# A nanobody against a Chloroflexota anti-sigma factor antagonist

The starting design is a 118-residue nanobody that lays its CDR loops and part of its framework against a helix of the target, an anti-sigma factor antagonist from Chloroflexota. Every structure and binding outcome here comes from computation, not experiment.

Target sequence: MEIKTRSAGDVTIFELAGRFDNYSTPAIAEQLDRLVQVASPKIIVDLSGVTFVDSTGLATLVQGMKRSRQQSGDLLLCGLQRSVFMIFELTRLDKAFYIFVDEAHALQHFTA

Starting nanobody: QVQLQESGGGLVQAGGSLRLSCAASAAISNLDFVGWYRQAPGKERAAAAAAFINGTTIAADSVKGRFTISRDNAKNTVYLQMNSLKPEDTAVYYCAAELPSRPGYDYWGQGTQVTVSS

Structure prediction before any mutation:
């Protein structure tokens, strides 16, 4: 899995591509750990290039979201393909995250 | 363009079984995944089960243990085996798929009615 990290003001955007599984999780988990140590982390994970997510990938996203909210921030998702969105629906995680069609809509959530 | 067609719906008594099929009109052999949604009267469409190209299957809690999804790559068909049917399983069932060559573009069938009588 490839990770591209960008900033938009105080928002950190992770653009992911490939498979989000136990082999690829450590790299993104390490970056999330650093971000959630600051006050009010604002994180967007762009999943538009992700074709599959396993239980390890889901757990990493859930942990990042929960830790961000504990610091008065959030972790938002965007760009979910049908295959990945259906995994979230079937595990009921679609109700736990704020999910947007793209990065622009997710950014508006932080600036609204 | 790829079109999906559901079949196998109908009327069945509670406790019965049905097998739904989802087949493409052409070239379905490359489908990355196939999922089944259902929409009961007066409710929003809900995910029921999915099969992924890597062999992983996932089912909603409401149907787990009763619904089984399988693929027949030779026939370009995905099946939903529905056992121990209940009146609350009454819905229009839709299949949905995504192609690797067009990520983010969904293909949907027209739906097939399943009615479970008491």
């Amino acid at each position: 899995m490839e990770i591209k990290t960008r900033s938009a003001g105080d928002v950190t955007i992770f653009e992911l591509a490939g498979r989000f599984d136990n082999y690829s999780t450590p790299a993104i988990a390490e970056q999330l750990d650093r971000l959630v140590q600051v006050a009010s982390p604002k994180i967007i994970v762009d999943l538009s290039g992700v074709t599959f997510v396993d239980s390890t990938g889901l757990a990493t996203l859930v942990q990042g979201m929960k830790r961000s909210r504990q610091q008065s921030g959030d972790l938002l998702l965007c760009g979910l393909q049908r295959s990945v969105f259906m995994i979230f629906e079937l595990t009921r995680l679609d109700k736990a995250f704020y999910i947007f069609v793209d990065e622009a809509h997710a950014l508006q959530h932080f600036t609204a | 363009q790829v079109q999906l067609q559901e079949s196998g719906g109908g009327l069945v008594q509670a406790g019965g079984s049905l097998r739904l099929s989802c087949a493409a009109s052409a070239a379905i052999s490359n489908l990355d995944f196939v999922g089944w949604y259902r929409q009961a009267p007066g409710k929003e469409r809900a995910a029921a089960a999915a099969a992924f190209i890597n062999g992983t299957t996932i089912a909603a809690d409401s149907v787990k243990g009763r619904f089984t999804i399988s693929r027949d790559n030779a026939k370009n068909t995905v099946y939903l085996q529905m056992n121990s049917l209940k009146p609350e399983d009454t819905a229009v069932y839709y299949c949905a798929a995504e192609l690797p060559s067009r990520p983010g573009y969904d293909y949907w069938g027209q739906g097939t009615q399943v009615t479970v009588s008491s």

Numbering is sequential along each chain and follows no antibody scheme. Binder Phe33, Tyr37, Ala47 and Ala50 surround target Met86, while binder Phe52 and Ile58 together cover target Phe52, Ile87 and Leu90. On the polar side, binder Tyr37 hydrogen-bonds to target Arg82 and Glu89, binder Glu98 hydrogen-bonds to target Ser83, and binder Asp106 forms a salt bridge with target Arg82. All mutations below are in the binder.

## Trial 1: Asp32→Glu and Phe52→Tyr

Asp32→Glu in CDR1 and Phe52→Tyr in CDR2 are together predicted to boost binding. Asp32 has no stable partner, whereas Glu32, one carbon longer, forms a salt bridge with target Arg19 and rests against target Thr51. Tyr52 keeps the ring's contacts with target Phe52, Ser83 and Ile87 and adds a hydrogen bond to the Ser83 backbone. Either new polar link could explain the gain, and both mutations are carried forward.

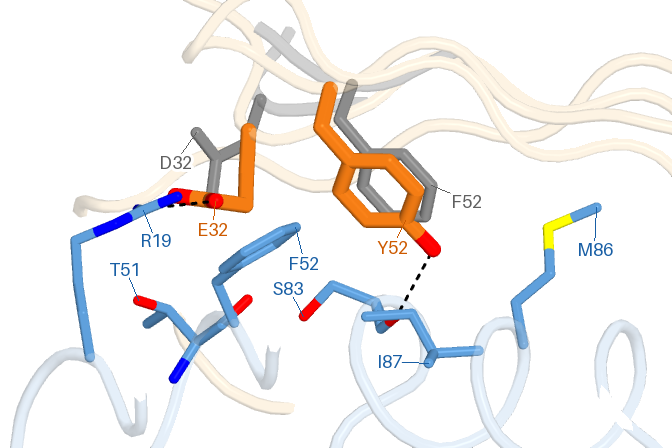
Phe52→Tyr and Asp32→Glu, with old side chains in gray, new ones in orange and target residues, including Arg19, Phe52 and Ser83, in blue. These views use one predicted model apiece and draw its polar contacts as dashes; only those that persist from model to model count as bonds in the text.

## Trial 2: Glu32→Thr, Ala50→Phe and Ala59→Phe

With Glu32→Thr, Ala50→Phe and Ala59→Phe, the nanobody is far less likely to bind than the best design so far, by the model. It has no reliable pose, so only the old contacts offer clues. Threonine cannot keep the salt bridge to target Arg19. In CDR2, Ala50 sits against target Met86 and Ala59 grazes target Leu90, where phenyl rings may not fit. None of the three is kept.

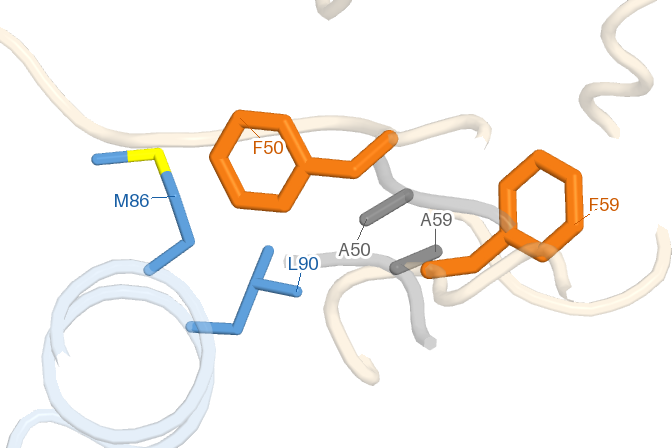
Ala50→Phe and Ala59→Phe beside target Met86 and Leu90.

## Trial 3: Glu98→Asn and Asp106→Glu

The modelled interface improves with Glu98→Asn and Asp106→Glu, both in CDR3. Glu98 hydrogen-bonds to the side chain and backbone of target Ser83. Asn98 retains the backbone bond, adds one to target Gln81 and lies against target Arg82. Glu106 makes the same salt bridge and packing contact with Arg82 as the aspartate.

The shorter, neutral amide may suit this end of the helix better, although its effect cannot be separated from that of Glu106. Both join the best design so far.

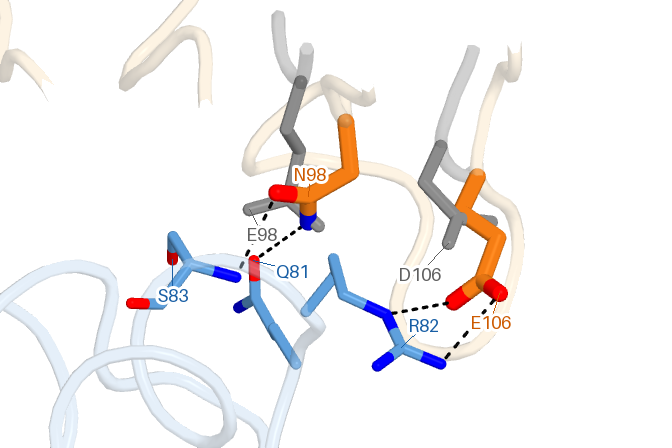
Glu98→Asn and Asp106→Glu with target Gln81, Arg82 and Ser83.

## Trial 4: Tyr52→Phe and Arg102→Tyr

Tyr52→Phe with Arg102→Tyr is expected to reduce affinity. The phenylalanine still meets target Phe52, Ser83 and Ile87 but has no hydroxyl to offer the Ser83 backbone. In CDR3, Tyr102 settles against target Ser48 and Gly49, whereas Arg102 has no lasting contact at this stage. The result fits a useful role for the Tyr52 hydrogen bond, though Tyr102 could carry a cost of its own. Both mutations are dropped.

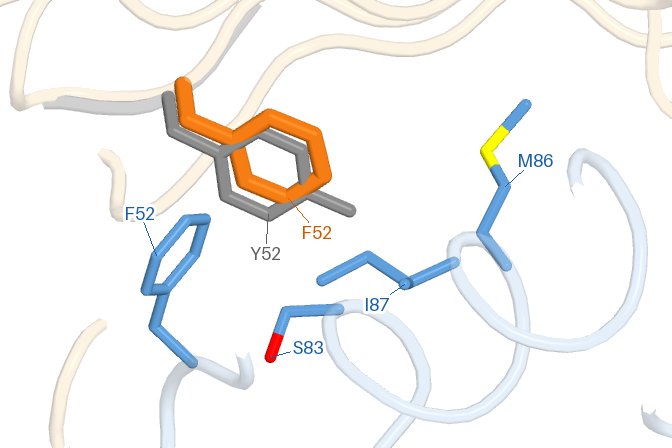
Tyr52→Phe among target Phe52, Ser83, Met86 and Ile87.

## Trial 5: Tyr52→Pro and Thr56→Arg

The CDR2 pair Tyr52→Pro and Thr56→Arg is predicted to be strongly deleterious. In the best design so far, both positions touch target Phe52, but the variant cannot be placed with confidence. Proline removes the aromatic ring and its hydroxyl and may distort the loop, while arginine brings a long, charged side chain to a hydrophobic patch. Neither is retained.

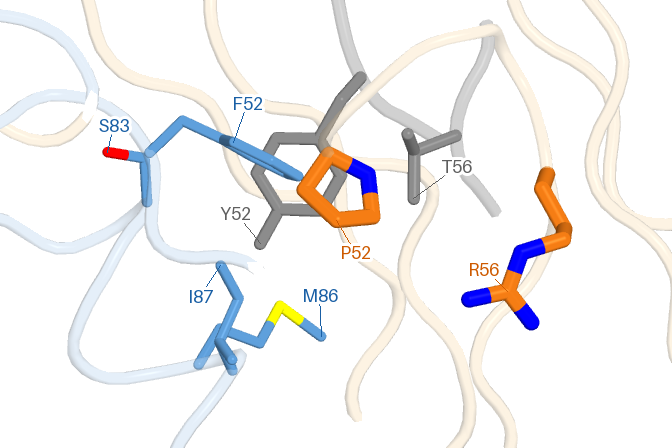
Tyr52→Pro and Thr56→Arg laid onto the earlier design's pose, near target Phe52, Ser83 and Ile87.

## Trial 6: Gly35→Val and Tyr52→Arg

Predicted binding falls sharply with Gly35→Val and Tyr52→Arg, and no dependable pose emerges. Binder Gly35 lies just within reach of target Met86, so a branched valine may crowd that residue. Arginine at position 52 would put a charge where the tyrosine ring covers target Phe52 and Ile87. The best design so far is unchanged.

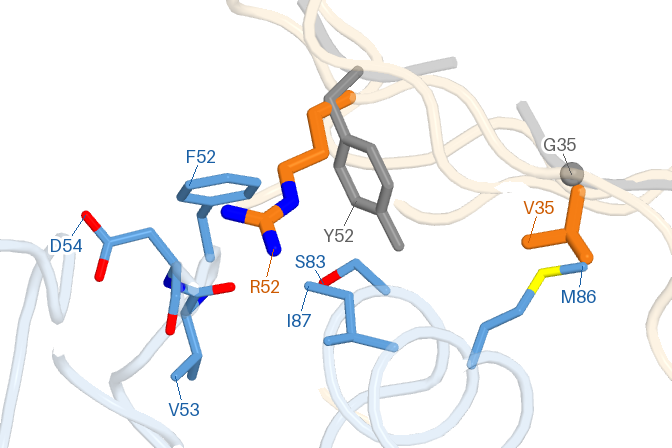
Tyr52→Arg and Gly35→Val superimposed on the earlier pose, with target Phe52, Asp54, Met86 and Ile87 among the residues drawn.

## Trial 7: Asn54→Lys, Leu99→Arg and Ser101→Gly

Asn54→Lys, Leu99→Arg and Ser101→Gly are together expected to reduce affinity greatly, leaving the bound arrangement uncertain. Asn54 in CDR2 rests against target Arg19, which could repel a lysine. Neither Leu99 nor Ser101 holds a steady contact with the target, so any effect of theirs may come through CDR3 shape or added charge. The set is discarded.

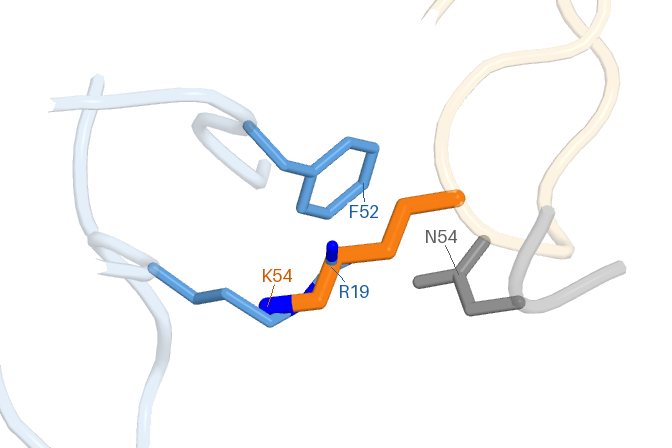
Asn54→Lys placed on the earlier pose, next to target Arg19 and Phe52.

## Trial 8: Asn98→Arg and Leu99→Phe

By the model, Asn98→Arg and Leu99→Phe make binding much less likely. No trustworthy pose is available to compare with the fit of Asn98 against target Gln81, Arg82 and Ser83. An arginine is probably too long to reproduce those hydrogen bonds, and it would bring a like charge close to Arg82. The contacts say little about position 99, and neither mutation is kept.

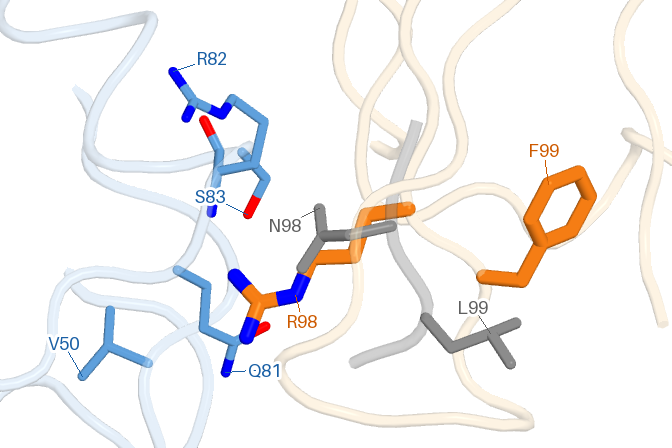
Asn98→Arg and Leu99→Phe overlaid on the earlier pose, with target Val50, Gln81, Arg82 and Ser83.

## Trial 9: Glu32→Asp and Tyr52→His

The modelled interface deteriorates greatly with Glu32→Asp and Tyr52→His. Asp32 loses the salt bridge to target Arg19 and only brushes target Thr51, suggesting that reach matters as well as charge. His52 still touches target Phe52 but gives up Ser83 and Ile87, including the backbone hydrogen bond.

The loosening spreads, as binder Phe33, Thr56 and Ile58 lose contact with target Arg82, Phe52 and Ile87, respectively. Glu32 and Tyr52 stay.

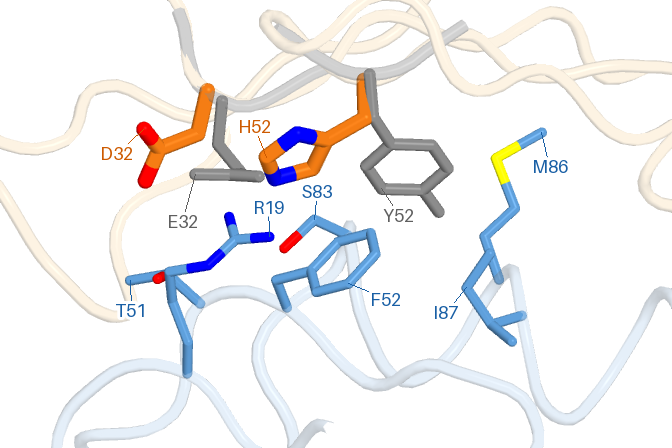
Tyr52→His and Glu32→Asp with target Arg19, Thr51, Phe52, Ser83 and Ile87.

## Trial 10: Phe33→Met, Ile58→Leu and Ser101→Gly

Phe33→Met, Ile58→Leu and Ser101→Gly, one in each CDR, are together expected to enhance affinity. The hydrophobic replacements keep their partners: Met33 lies against target Arg82, Ser83 and Met86, and Leu58 against target Ile87 and Leu90. Gly101 makes a backbone hydrogen bond to target Gln81, where the serine has no stable contact. Nearby, binder Glu32 and Asn98 gain packing against Ser83, and Asn98 adds a hydrogen bond to the Arg82 backbone.

A flexible methionine and a glycine may let the loops settle more closely around the helix, but no single mutation can be credited. All three are carried forward.

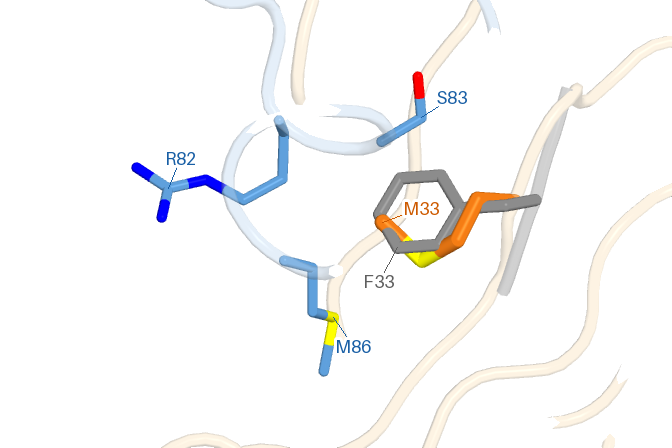
Phe33→Met against target Arg82, Ser83 and Met86.

## Trial 11: Leu58→Ile and Gly104→Arg

Leu58→Ile with Gly104→Arg is predicted to diminish binding. Isoleucine touches target Ile87 and Leu90, as leucine does. Arg104 in CDR3 packs against and hydrogen-bonds to target Gln81, which the glycine hardly reaches. However, binder Asn98 loses its own bond to Gln81, and binder Glu32 and Pro100 lose contact with target Ser83 and Thr51, respectively. The arginine may be displacing existing interactions, and the pair is not kept.

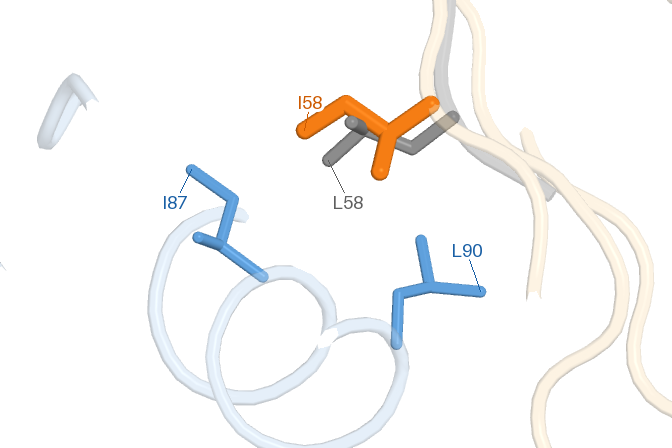
Leu58→Ile beside target Ile87 and Leu90.

## Trial 12: Gly35→Asn and Gly104→Ser

A large loss of predicted affinity follows Gly35→Asn and Gly104→Ser. Asn35 presses against target Met86, which the glycine only skims, and position 104 trades a faint contact with target Gln81 for one with Arg82. The nanobody shifts, gaining a salt bridge from its Glu44 to target Lys95. Meanwhile, binder Glu32 leaves target Arg19 and Thr51, and binder Tyr37 stops packing against Arg82. Added bulk at Met86 may push the binder out of place. Both glycines remain.

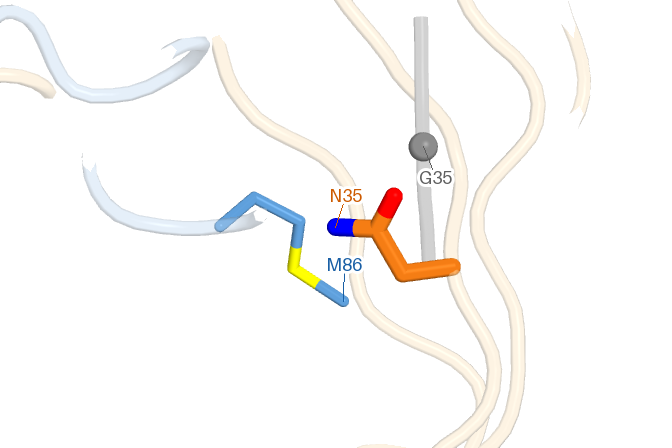
Gly35→Asn next to target Met86.

## Trial 13: Tyr52→Met, Leu58→Ser and Ala59→Val

Tyr52→Met, Leu58→Ser and Ala59→Val leave the nanobody far less likely to bind, by the model, with no well-defined pose. Methionine lacks the ring and hydroxyl that Tyr52 presents to target Phe52 and Ser83. A small, polar serine would probably leave target Ile87 and Leu90 poorly covered. The effect of valine at the edge of Leu90 is unclear, and all three are dropped.

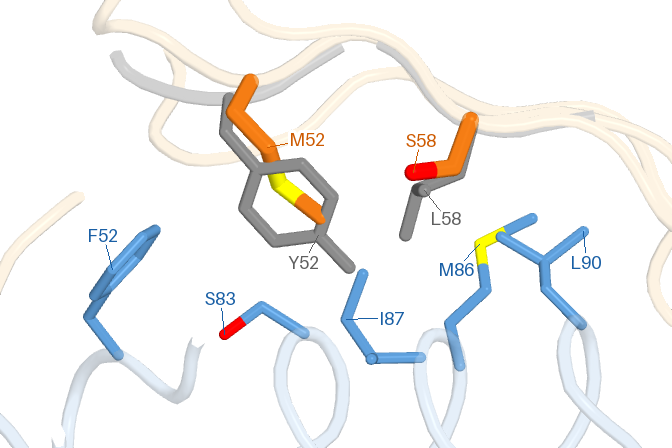
Tyr52→Met and Leu58→Ser with target Phe52, Ser83, Ile87 and Leu90.

## Trial 14: Met33→Trp, Gly101→Leu and Pro103→Asn

The combination of Met33→Trp, Gly101→Leu and Pro103→Asn is predicted to be highly deleterious. Trp33 still meets target Arg82, Ser83 and Met86, and Leu101 preserves the backbone bond to target Gln81. Asn103 even turns a marginal contact with target Ser48 into packing and a hydrogen bond between backbones.

These local contacts do not explain the drop. Elsewhere, binder Glu32 loses Ser83, and binder Asn98 loses its packing and hydrogen bond with Arg82, hinting that added bulk or the loss of proline unsettles the loops. The best design so far stands.

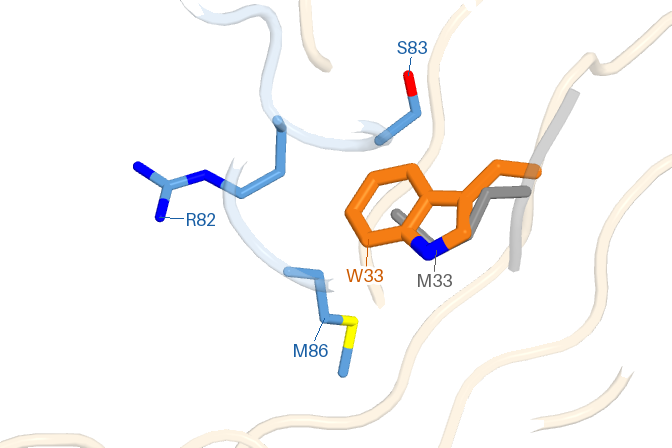
Met33→Trp against target Arg82, Ser83 and Met86.

## Trial 15: Leu58→Trp and Pro100→Ser

Leu58→Trp and Pro100→Ser are predicted to diminish binding severely, and the model finds no convincing placement. Tryptophan may be too large for the space leucine fills against target Ile87 and Leu90. Pro100 rests on target Thr51, and serine could weaken that contact while loosening CDR3. Neither is adopted.

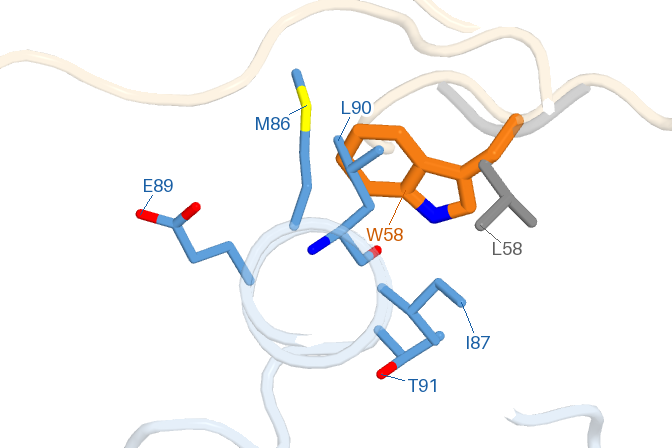
Leu58→Trp laid onto the earlier pose, near target Met86, Ile87, Leu90 and Thr91.

## Trial 16: Ala50→Thr and Asn54→Gln

With Ala50→Thr and Asn54→Gln, the modelled interface deteriorates drastically and the pose becomes unreliable. Asn54 now only grazes target Arg19 and Phe52, whereas Ala50 sits directly against target Met86. Crowding at Met86 is a plausible cause and would also fit trial 2, although position 50 is never changed alone. Both mutations are discarded.

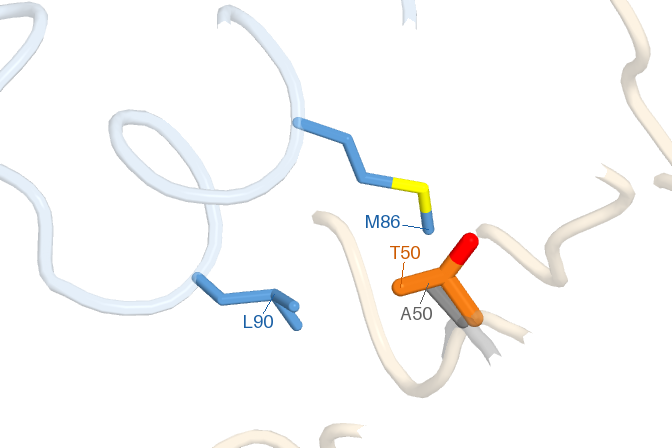
Ala50→Thr beside target Met86 and Leu90.

## The final design

The best design overall comes from trial 10 and is far more likely to bind than the starting nanobody, by the model. It carries Asp32→Glu, Phe33→Met, Phe52→Tyr, Ile58→Leu, Glu98→Asn, Ser101→Gly and Asp106→Glu. Its interface is predicted with confidence and also includes salt bridges from binder Asp61 and Arg102 to target Arg92 and Glu2, respectively.

Final sequence: QVQLQESGGGLVQAGGSLRLSCAASAAISNLEMVGWYRQAPGKERAAAAAAYINGTTLAADSVKGRFTISRDNAKNTVYLQMNSLKPEDTAVYYCAANLPGRPGYEYWGQGTQVTVSS

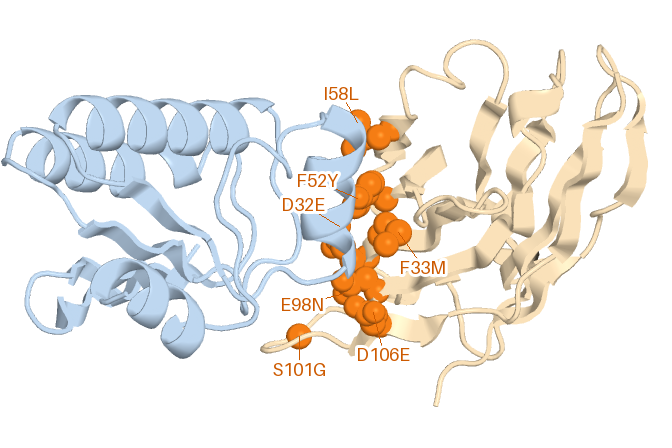
The final complex, with the target in pale blue, the binder in pale orange and side chains that differ from the start as orange spheres.

## What this target wants from a binder

The predictions favor a close hydrophobic fit over target Phe52, Met86, Ile87 and Leu90. On the binder, this means a tyrosine at 52 that also bonds to the target Ser83 backbone, medium-sized nonpolar side chains at 33 and 58, and small residues at 35 and 50. Framework Tyr37 and Ala47 complete this surface but are never varied.

Around that core, the favored binder has Glu32 reaching target Arg19, an acidic residue at 106 for target Arg82, and Asn98 and the Gly101 backbone engaging the target stretch from Gln81 to Ser83.

The predictions disfavor replacing binder Tyr52, enlarging positions 35 or 50, putting tryptophan at 33 or 58, and adding positive charge near target Arg19 or Arg82. Because every trial combines mutations, these preferences for individual positions remain inferences.